Researcher: The target is a small RNA 2'-O-methyltransferase from Pseudomonadota, with this sequence: MTGWLHAQRLDAVRDVIRDRHARSVLDLGCGDGDLLVRIARENGVERVVGIDVCARSLERLRARLDADGPPHATVEILHASLLDAPDRLCGFDCAVLVETIEHLDAGRLGAFERAILGRLRPSTVVVTTPNAEFNALLGVPAHRFRHPDHHFEWDRARFRRWARGAAGRHGYHVGCFDIAGCHPQLGGASQMAVFDLSAPDTGRRTDEADGDHVDDVDVGR

The starting design is a 65-residue minibinder: MVETDDYIVRFELDGLDNAIVLVDKATGKTLRLNIEVASPNPNYEGLAEAVIAEFQKREARRAGQ

Predicted starting complex, target first:
Amino acid sequence: MTGWLHAQRLDAVRDVIRDRHARSVLDLGCGDGDLLVRIARENGVERVVGIDVCARSLERLRARLDADGPPHATVEILHASLLDAPDRLCGFDCAVLVETIEHLDAGRLGAFERAILGRLRPSTVVVTTPNAEFNALLGVPAHRFRHPDHHFEWDRARFRRWARGAAGRHGYHVGCFDIAGCHPQLGGASQMAVFDLSAPDTGRRTDEADGDHVDDVDVGR
Amino acid sequence: MVETDDYIVRFELDGLDNAIVLVDKATGKTLRLNIEVASPNPNYEGLAEAVIAEFQKREARRAGQ
Repeated sequence: MTGWLHAQRLDAVRDVIRDRHARSVLDLGCGDGDLLVRIARENGVERVVGIDVCARSLERLRARLDADGPPHATVEILHASLLDAPDRLCGFDCAVLVETIEHLDAGRLGAFERAILGRLRPSTVVVTTPNAEFNALLGVPAHRFRHPDHHFEWDRARFRRWARGAAGRHGYHVGCFDIAGCHPQLGGASQMAVFDLSAPDTGRRTDEADGDHVDDVDVGR
Repeated sequence: MVETDDYIVRFELDGLDNAIVLVDKATGKTLRLNIEVASPNPNYEGLAEAVIAEFQKREARRAGQ
């Protein structure tokens, strides 16, 4: 999928990876690798590990990697739950959960939070998820989600509340951003939280790095 | 079609190659953005506002470079 909003979502995540100079990246919930194959070709990225529970998606990812030829980064693909990510994956420079958390049962979000922010503890974690406030612009009826596989879709206030709580519980700093388009009142089609173990440089990139950094609605980044 | 003082925004939502096309009236510059919508009845005014903001952001980035 290379539509405008999706391309901007992927670009926003890649901008964070570049800005943090991440050499090792975990793609948690990597699916068929639309983002992963791009990360593996990013300058400075040396190692990518993708993890997903869906064997069929990983079969497509492996076929894509074979067809694309080898990237300069090493790529490892694990068929597993990210809750069961092995301890050798602790301490990566960056982990990304792109359009992943909305597929979790609401009761399991805490376990995923603890596994990632508590146990794996990457230096940076990037989370993206739909912004429910944008749904009407796309023609999604008020009582539906964008996809039948979503267990929830949050407005920005709810997502930011979760992100701040999660960061505080685990000793991270967090900033939240509108991404994938920018409506003056409704934000983007997606929203992004960036968690950092070290306080981010306050000379932040307000106009260049992510897809929607211009309108920092309430982030400390 | 949505028209403001400065822009014309057209919607090509025929199901196959859905796109939104902006024209800057003052310069003739255009921007074409492929998009997926969830139904044939999106919020045209809201989408136009988002596309205008995208165009302005790209133009500001070019001017500041």

Where does it sit on the target?

Modeller: The site spans three parts of the target: a helix bearing Trp4, Leu5 and Gln8, a helix and loop from Phe134 to Val140, and a loop around His183. The binder meets this largely hydrophobic surface with its third strand, the following loop and its helix. All structures and outcomes here are computed, and none has been confirmed by experiment.

Researcher: Each variant is compared with the baseline, the best design so far. What does L33M do? The binder's Leu33, on the third strand, rests against target Trp4.

Modeller: Predicted binding is far weaker. The binder has no reliable placement, so its contacts cannot be read. Leucine's branched shape may suit the indole ring better than the longer, more flexible methionine does.

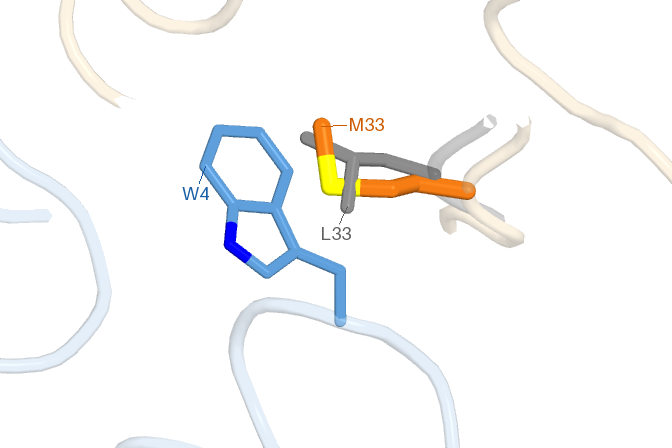
L33M beside target Trp4, with the old side chain in gray, the new one in orange and target residues in blue. In every panel, a dashed line is a polar contact in that particular model; the text follows the consensus of the predictions, so the two can differ.

Researcher: And I35V? On the same strand, Ile35 contacts the target's Trp4 and Leu5.

Modeller: Predicted binding is essentially unchanged, and the baseline keeps isoleucine. Valine, one carbon smaller, loses Trp4 and only grazes Leu5, suggesting that the extra reach contributes little here.

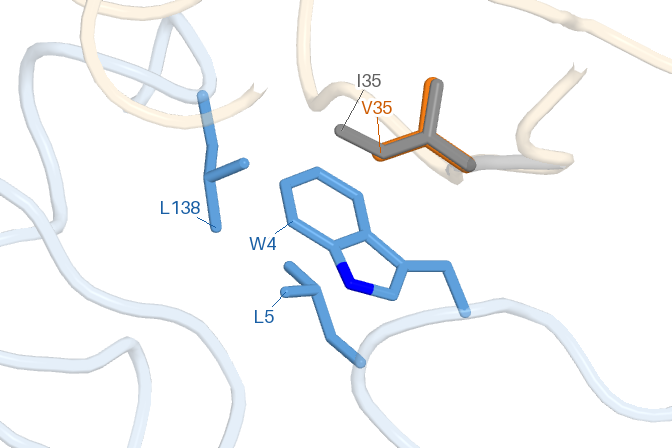
I35V with target Trp4, Leu5 and Leu138.

Researcher: What about P42W, in the binder's loop, where Pro42 lies against target Leu138?

Modeller: It comes out far behind in the prediction, with no dependable bound arrangement. Proline restricts the backbone, so a bulky tryptophan might both loosen the loop and crowd the target.

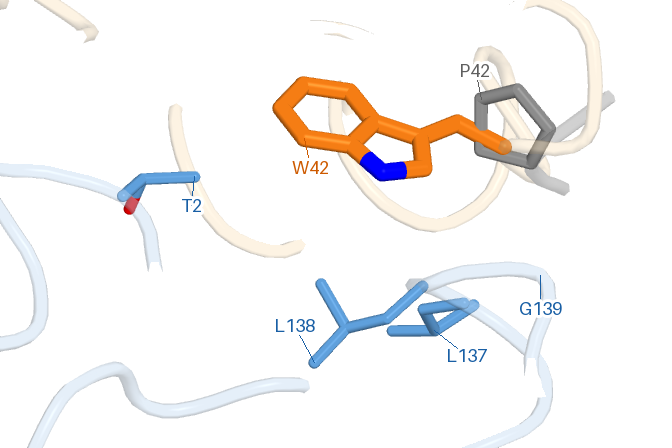
P42W with target Leu137, Leu138 and Gly139.

Researcher: Take L33I/I35Y/A38N/R58Q. Binder Leu33 and Ile35 share target Trp4, and Ile35 also meets Leu5. In the loop, Ala38 makes a backbone hydrogen bond to target Leu138 and touches Gly139 and Val140. On the helix, Arg58 brushes target Trp4 and Gln8.

Modeller: This is a far poorer predicted binder, and its position on the target is uncertain. Larger side chains at 35 and 38 could crowd the interface, but no single mutation can be blamed.

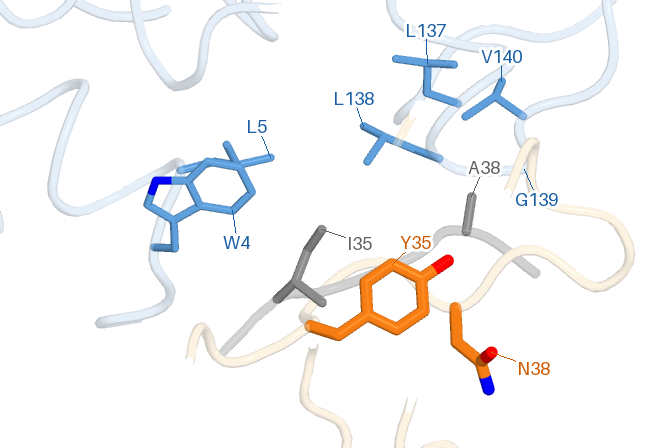
I35Y and A38N overlaid on the earlier pose, with target Trp4, Leu5, Leu138 and Val140.

Researcher: How does L47F fare? Leu47, on the binder's helix, sits against target Leu137.

Modeller: It is predicted to bind much more weakly, and no convincing complex emerges. Both side chains are hydrophobic, so the likely problem is fitting a wide, rigid ring into a space suited to leucine.

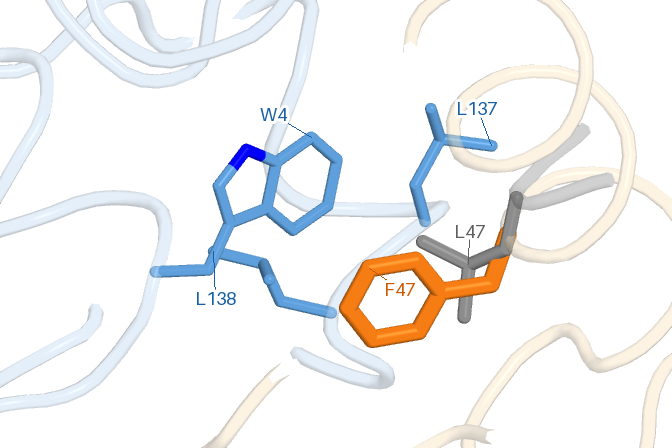
L47F with target Trp4, Leu137 and Leu138.

Researcher: What of E36V/E54W? Strand residue Glu36 skims target Leu138, while helix residue Glu54 leans on target Trp4 and hydrogen-bonds to Gln8.

Modeller: Predicted binding is reduced. Val36 has no consistent contact, and Trp54 keeps both partners, but the binder shifts. Its Ala50 gains target Phe134 and its Ala53 gains Cys182 and Pro184, while its Ile35 loses Trp4 and its Ala38 loses Val140. The new helix contacts may not repay the losses along the strand and loop.

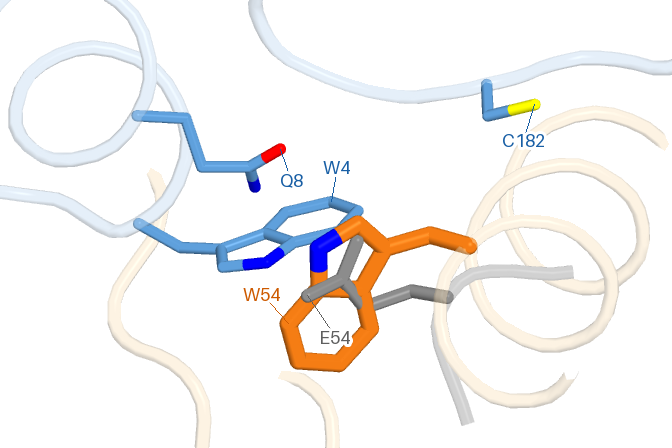
E54W with target Trp4, Gln8 and Cys182.

Researcher: Consider L33I/N34F/A38Q/A50F. Binder Leu33 touches target Trp4, and Asn34 bonds to it backbone to backbone. Binder Ala38 lies along target Leu138 to Val140, and helix residue Ala50 meets target His183.

Modeller: The variant falls far behind in the prediction. Ile33 keeps Trp4, Phe50 reaches target Trp4, Leu5, Phe134 and Gly181, and Gln38 moves to target Arg146. However, the backbone bonds at 34 and 38 disappear, binder Ile35 and Val51 leave Trp4, and Glu54 loses its bond to Gln8. The large ring at 50 may pry the interface apart, though its effect is not isolated.

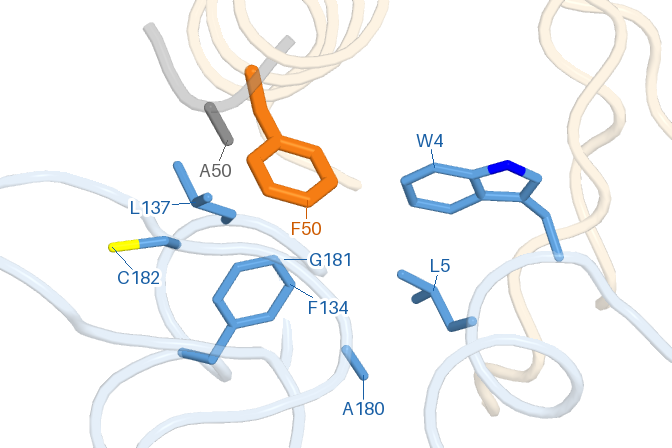
A50F with target Trp4, Leu5, Phe134 and Gly181.

Researcher: And G46A? Gly46, in the binder's helix, lightly touches target Leu137 and His183.

Modeller: Predicted binding is greatly reduced, leaving no trustworthy placement. The helix may approach the target too closely here to accommodate even a methyl group.

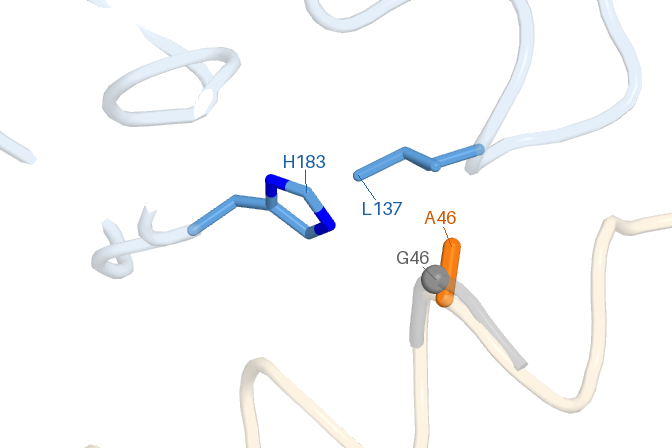
G46A with target Leu137 and His183.

Researcher: What happens with N41E/A50V? Loop residue Asn41 grazes target Gly139, and binder Ala50 contacts target His183.

Modeller: It comes out ahead in the prediction and becomes the baseline. Glu41 has no lasting contact, while Val50 touches target Trp4 and Phe134 as well as His183. Binder Val51 loses Trp4, and Glu54 its bond to Gln8. Valine plausibly fills a gap among three aromatic rings without phenylalanine's bulk, although Glu41 could also contribute.

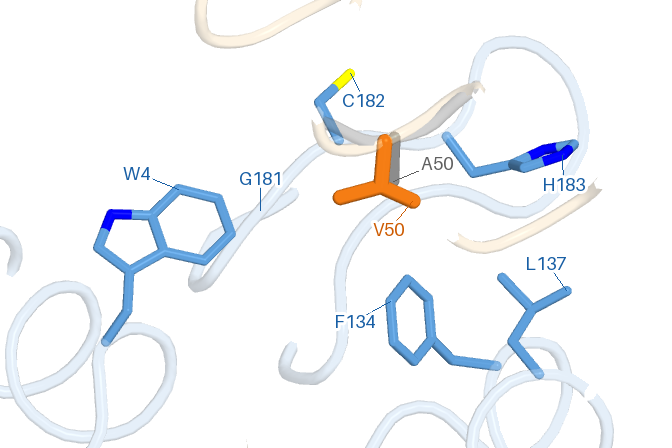
A50V with target Trp4, Phe134 and His183.

Researcher: How about D14N/A19S/N43S/Q56R? Loop residue Asn43 touches target Leu137 and shares a backbone hydrogen bond with it. Asp14 and Ala19, on the binder's first two strands, and Gln56, on its helix, have no regular target partners.

Modeller: Predicted binding is improved, and all four mutations carry forward. Ser43 keeps the same interactions with Leu137, and the others remain off the interface. The contacts do not explain the gain.

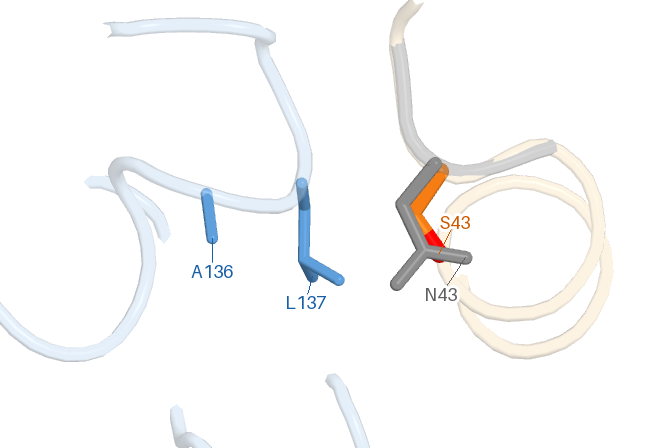
N43S with target Ala136 and Leu137.

Researcher: What does N18L do? Asn18, on the binder's second strand, makes no consistent contact with the target.

Modeller: This variant is predicted to bind more tightly and is the new baseline. Leu18 has no steady contact either, but the binder's Val37 and Ala38 now press against target Leu138. The effect is probably indirect, perhaps through internal packing that positions the loop.

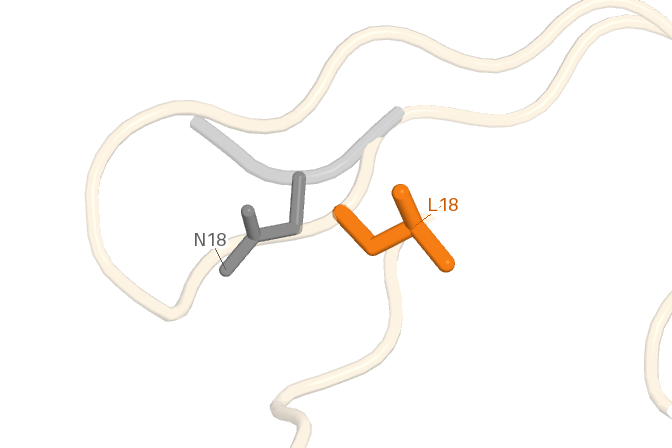
N18L, with no target residue near enough to be drawn.

Researcher: And E49L/E54M, on the binder's helix? Glu49 touches and hydrogen-bonds to target His183, while Glu54 rests on target Trp4.

Modeller: Predicted binding is weaker. Leu49 contacts target His183 and Pro184 but cannot make the side-chain hydrogen bond, and Met54 stays on Trp4. Binder Val50 gains target Gly181, while Ala38 loses its packing against Leu138. The added hydrophobic contact may be worth less than the polar bond it replaces.

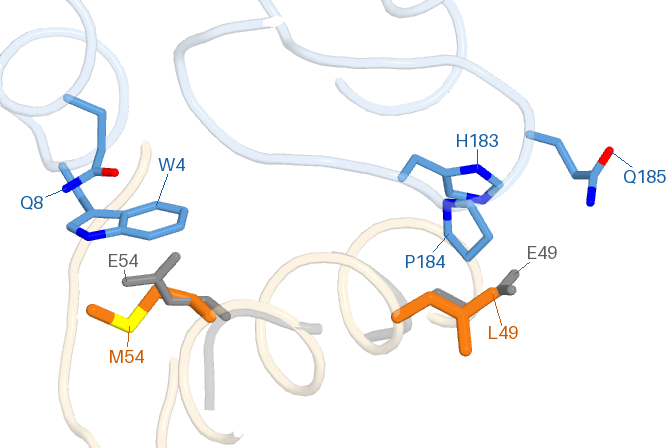
E49L/E54M with target Trp4, His183 and Pro184.

Researcher: Take L33F/A38Q/S39A/L47I. Binder Leu33 meets target Trp4, and Leu47 meets Leu137. Binder Ala38 and Ser39 both bond to the backbone of target Leu138. Ala38 also touches Leu138 and Val140, while Ser39 touches Gly139 and hydrogen-bonds to its backbone.

Modeller: It is a poorer predicted binder. Most contacts survive and Gln38 adds target Arg146, but Ala39 lacks the hydroxyl that bonds to Gly139. That loss is a plausible cause, though the other mutations may share the cost.

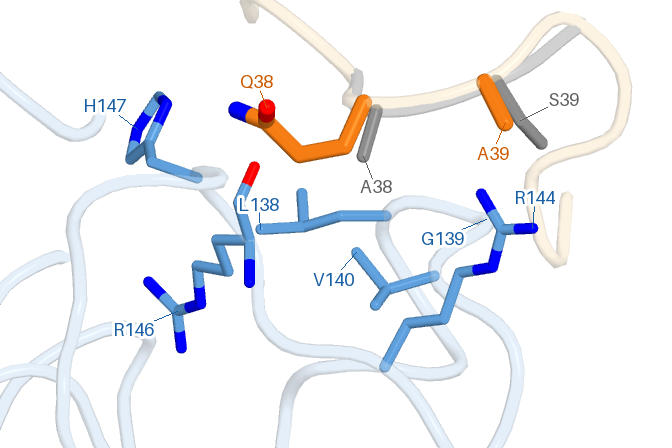
A38Q and S39A with target Leu138, Gly139, Val140 and Arg146.

Researcher: What about E36D/V50A/E54P/K57L? Binder Glu36 skims target Leu138, Val50 meets target Trp4, Phe134 and His183, and Glu54 meets Trp4. Lys57, on the binder's helix, has no regular partner.

Modeller: Predicted binding is much weaker, and the binder shifts. Asp36 and Leu57 change little locally. Ala50 gains a backbone bond to target Cys182, but both it and Pro54 lose Trp4. Binder Ile35, Ala38 and Glu49 also lose packing against Trp4, Leu138 and His183, respectively. Proline may distort the helix, compounding the smaller side chain at 50.

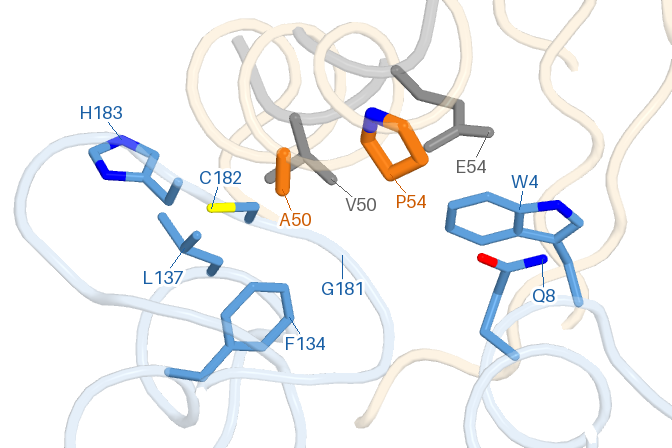
V50A and E54P with target Trp4, Phe134, Cys182 and His183.

Researcher: How does S39N/E49L/V50K/E54M compare? Binder Ser39 bonds to target Leu138 and Gly139, and Glu49 to His183. Binder Val50 sits among the target's three rings, and Glu54 touches Trp4.

Modeller: It lands far behind in the prediction, without a credible bound position. Burying a charged lysine among those rings is probably costly, and the hydrogen bonds at 39 and 49 may suffer too.

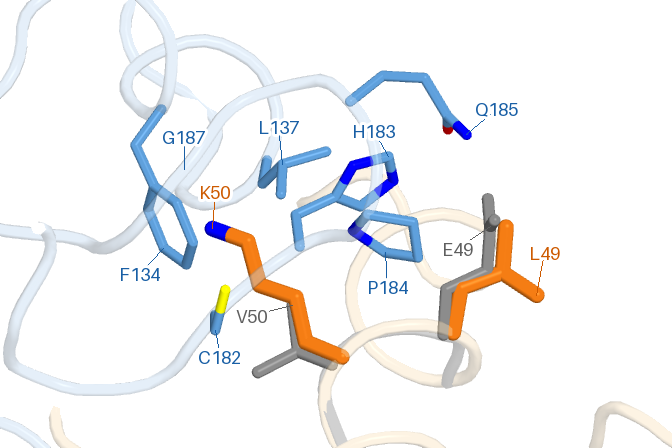
V50K and E49L overlaid on the earlier pose, with target Phe134, His183 and Pro184.

Researcher: And K57Q? The binder's Lys57 has no persistent target contact.

Modeller: Predicted binding is about the same, so the baseline keeps lysine. Gln57 finds no steady partner either, as expected of an exposed position.

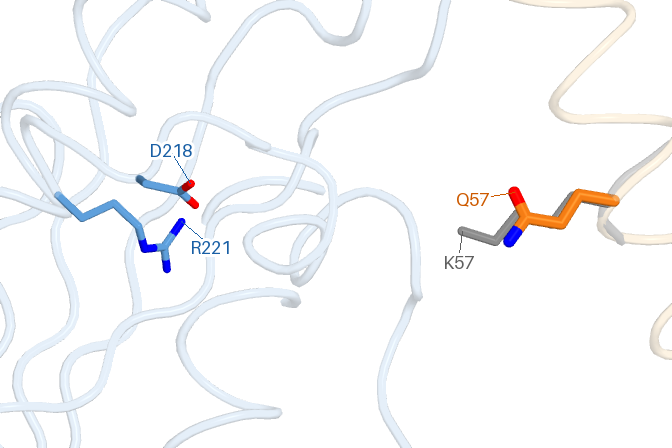
K57Q with target Asp218 and Arg221.

Researcher: What of L33M/V50A? Both binder residues touch target Trp4, and Val50 also reaches Phe134 and His183.

Modeller: The pair is predicted to bind more weakly. Met33 keeps Trp4, but Ala50 retains only His183. Binder Ala53 gains target Pro184, while Ile35, Ala38 and Glu49 again lose packing. Alanine seems to underfill the space, but L33M alone is unfavorable in the starting design, so either mutation could be responsible.

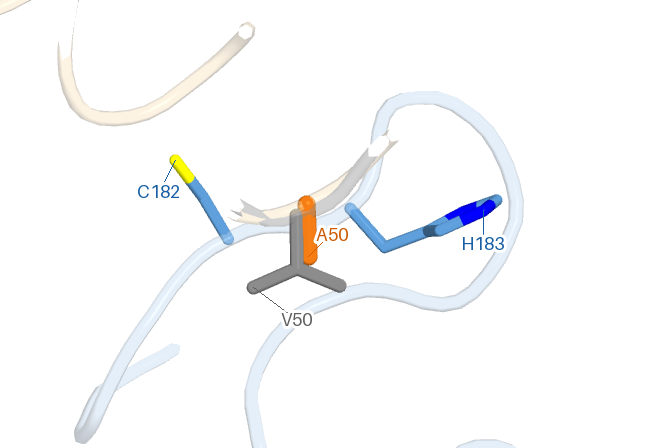
V50A with target Cys182 and His183, the old binder overlaid on the new pose.

Researcher: What does P42F/S43V do? Binder Pro42 now only brushes target Leu137, Leu138 and Gly139, while Ser43 touches Leu137 and bonds to its backbone.

Modeller: Predicted binding is sharply reduced, and the binder's placement becomes unreliable. As with P42W, exchanging proline for a large aromatic residue may disturb the loop, though Val43 could also play a part.

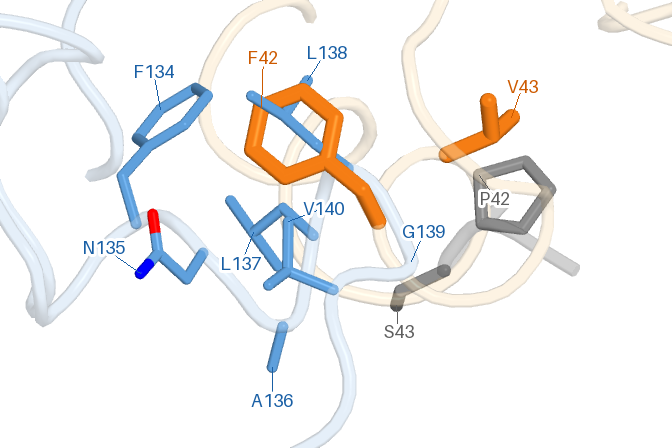
P42F/S43V overlaid on the earlier pose, with target Leu137, Leu138 and Gly139.

Researcher: Which design is best overall?

Modeller: The one carrying D14N/N18L/A19S/N41E/N43S/A50V/Q56R. It is a far better predicted binder than the start, with a confidently modelled interface. Its sequence is: MVETDDYIVRFELNGLDLSIVLVDKATGKTLRLNIEVASPEPSYEGLAEVVIAEFRKREARRAGQ

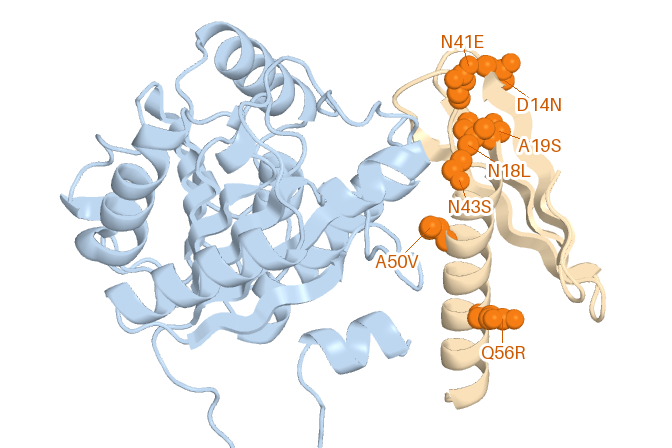
The whole final complex, with the target in pale blue, the binder in pale orange and side chains that differ from the start as orange spheres.

Researcher: What does this target want from a binder?

Modeller: The predictions favor closely fitted hydrophobic packing framed by hydrogen bonds. Binder Leu33, Ile35, Val50 and Glu54 surround target Trp4, with valine also tolerated at 35. Position 50 appears to suit a medium-sized nonpolar side chain that also reaches target Phe134 and His183. Binder Leu47 covers target Leu137, and the compact Val37 and Ala38 cover Leu138, apparently helped by leucine at 18, away from the interface.

The binder's backbone bonds to target Trp4 at position 34, to Leu138 at 38 and 39, and to Leu137 at 43. The favored designs also keep two polar side chains, Ser39 for target Gly139 and Glu49 for target His183, although neither is mutated alone.

The predictions favor keeping the binder's Pro42 and Gly46, and they disfavor methionine at 33 and aromatic bulk at 42 or 47. Combined mutations suggest, less firmly, avoiding alanine, phenylalanine or lysine at 50 and proline at 54. Extra contacts tend not to improve predicted binding when they displace those already holding the strand and loop.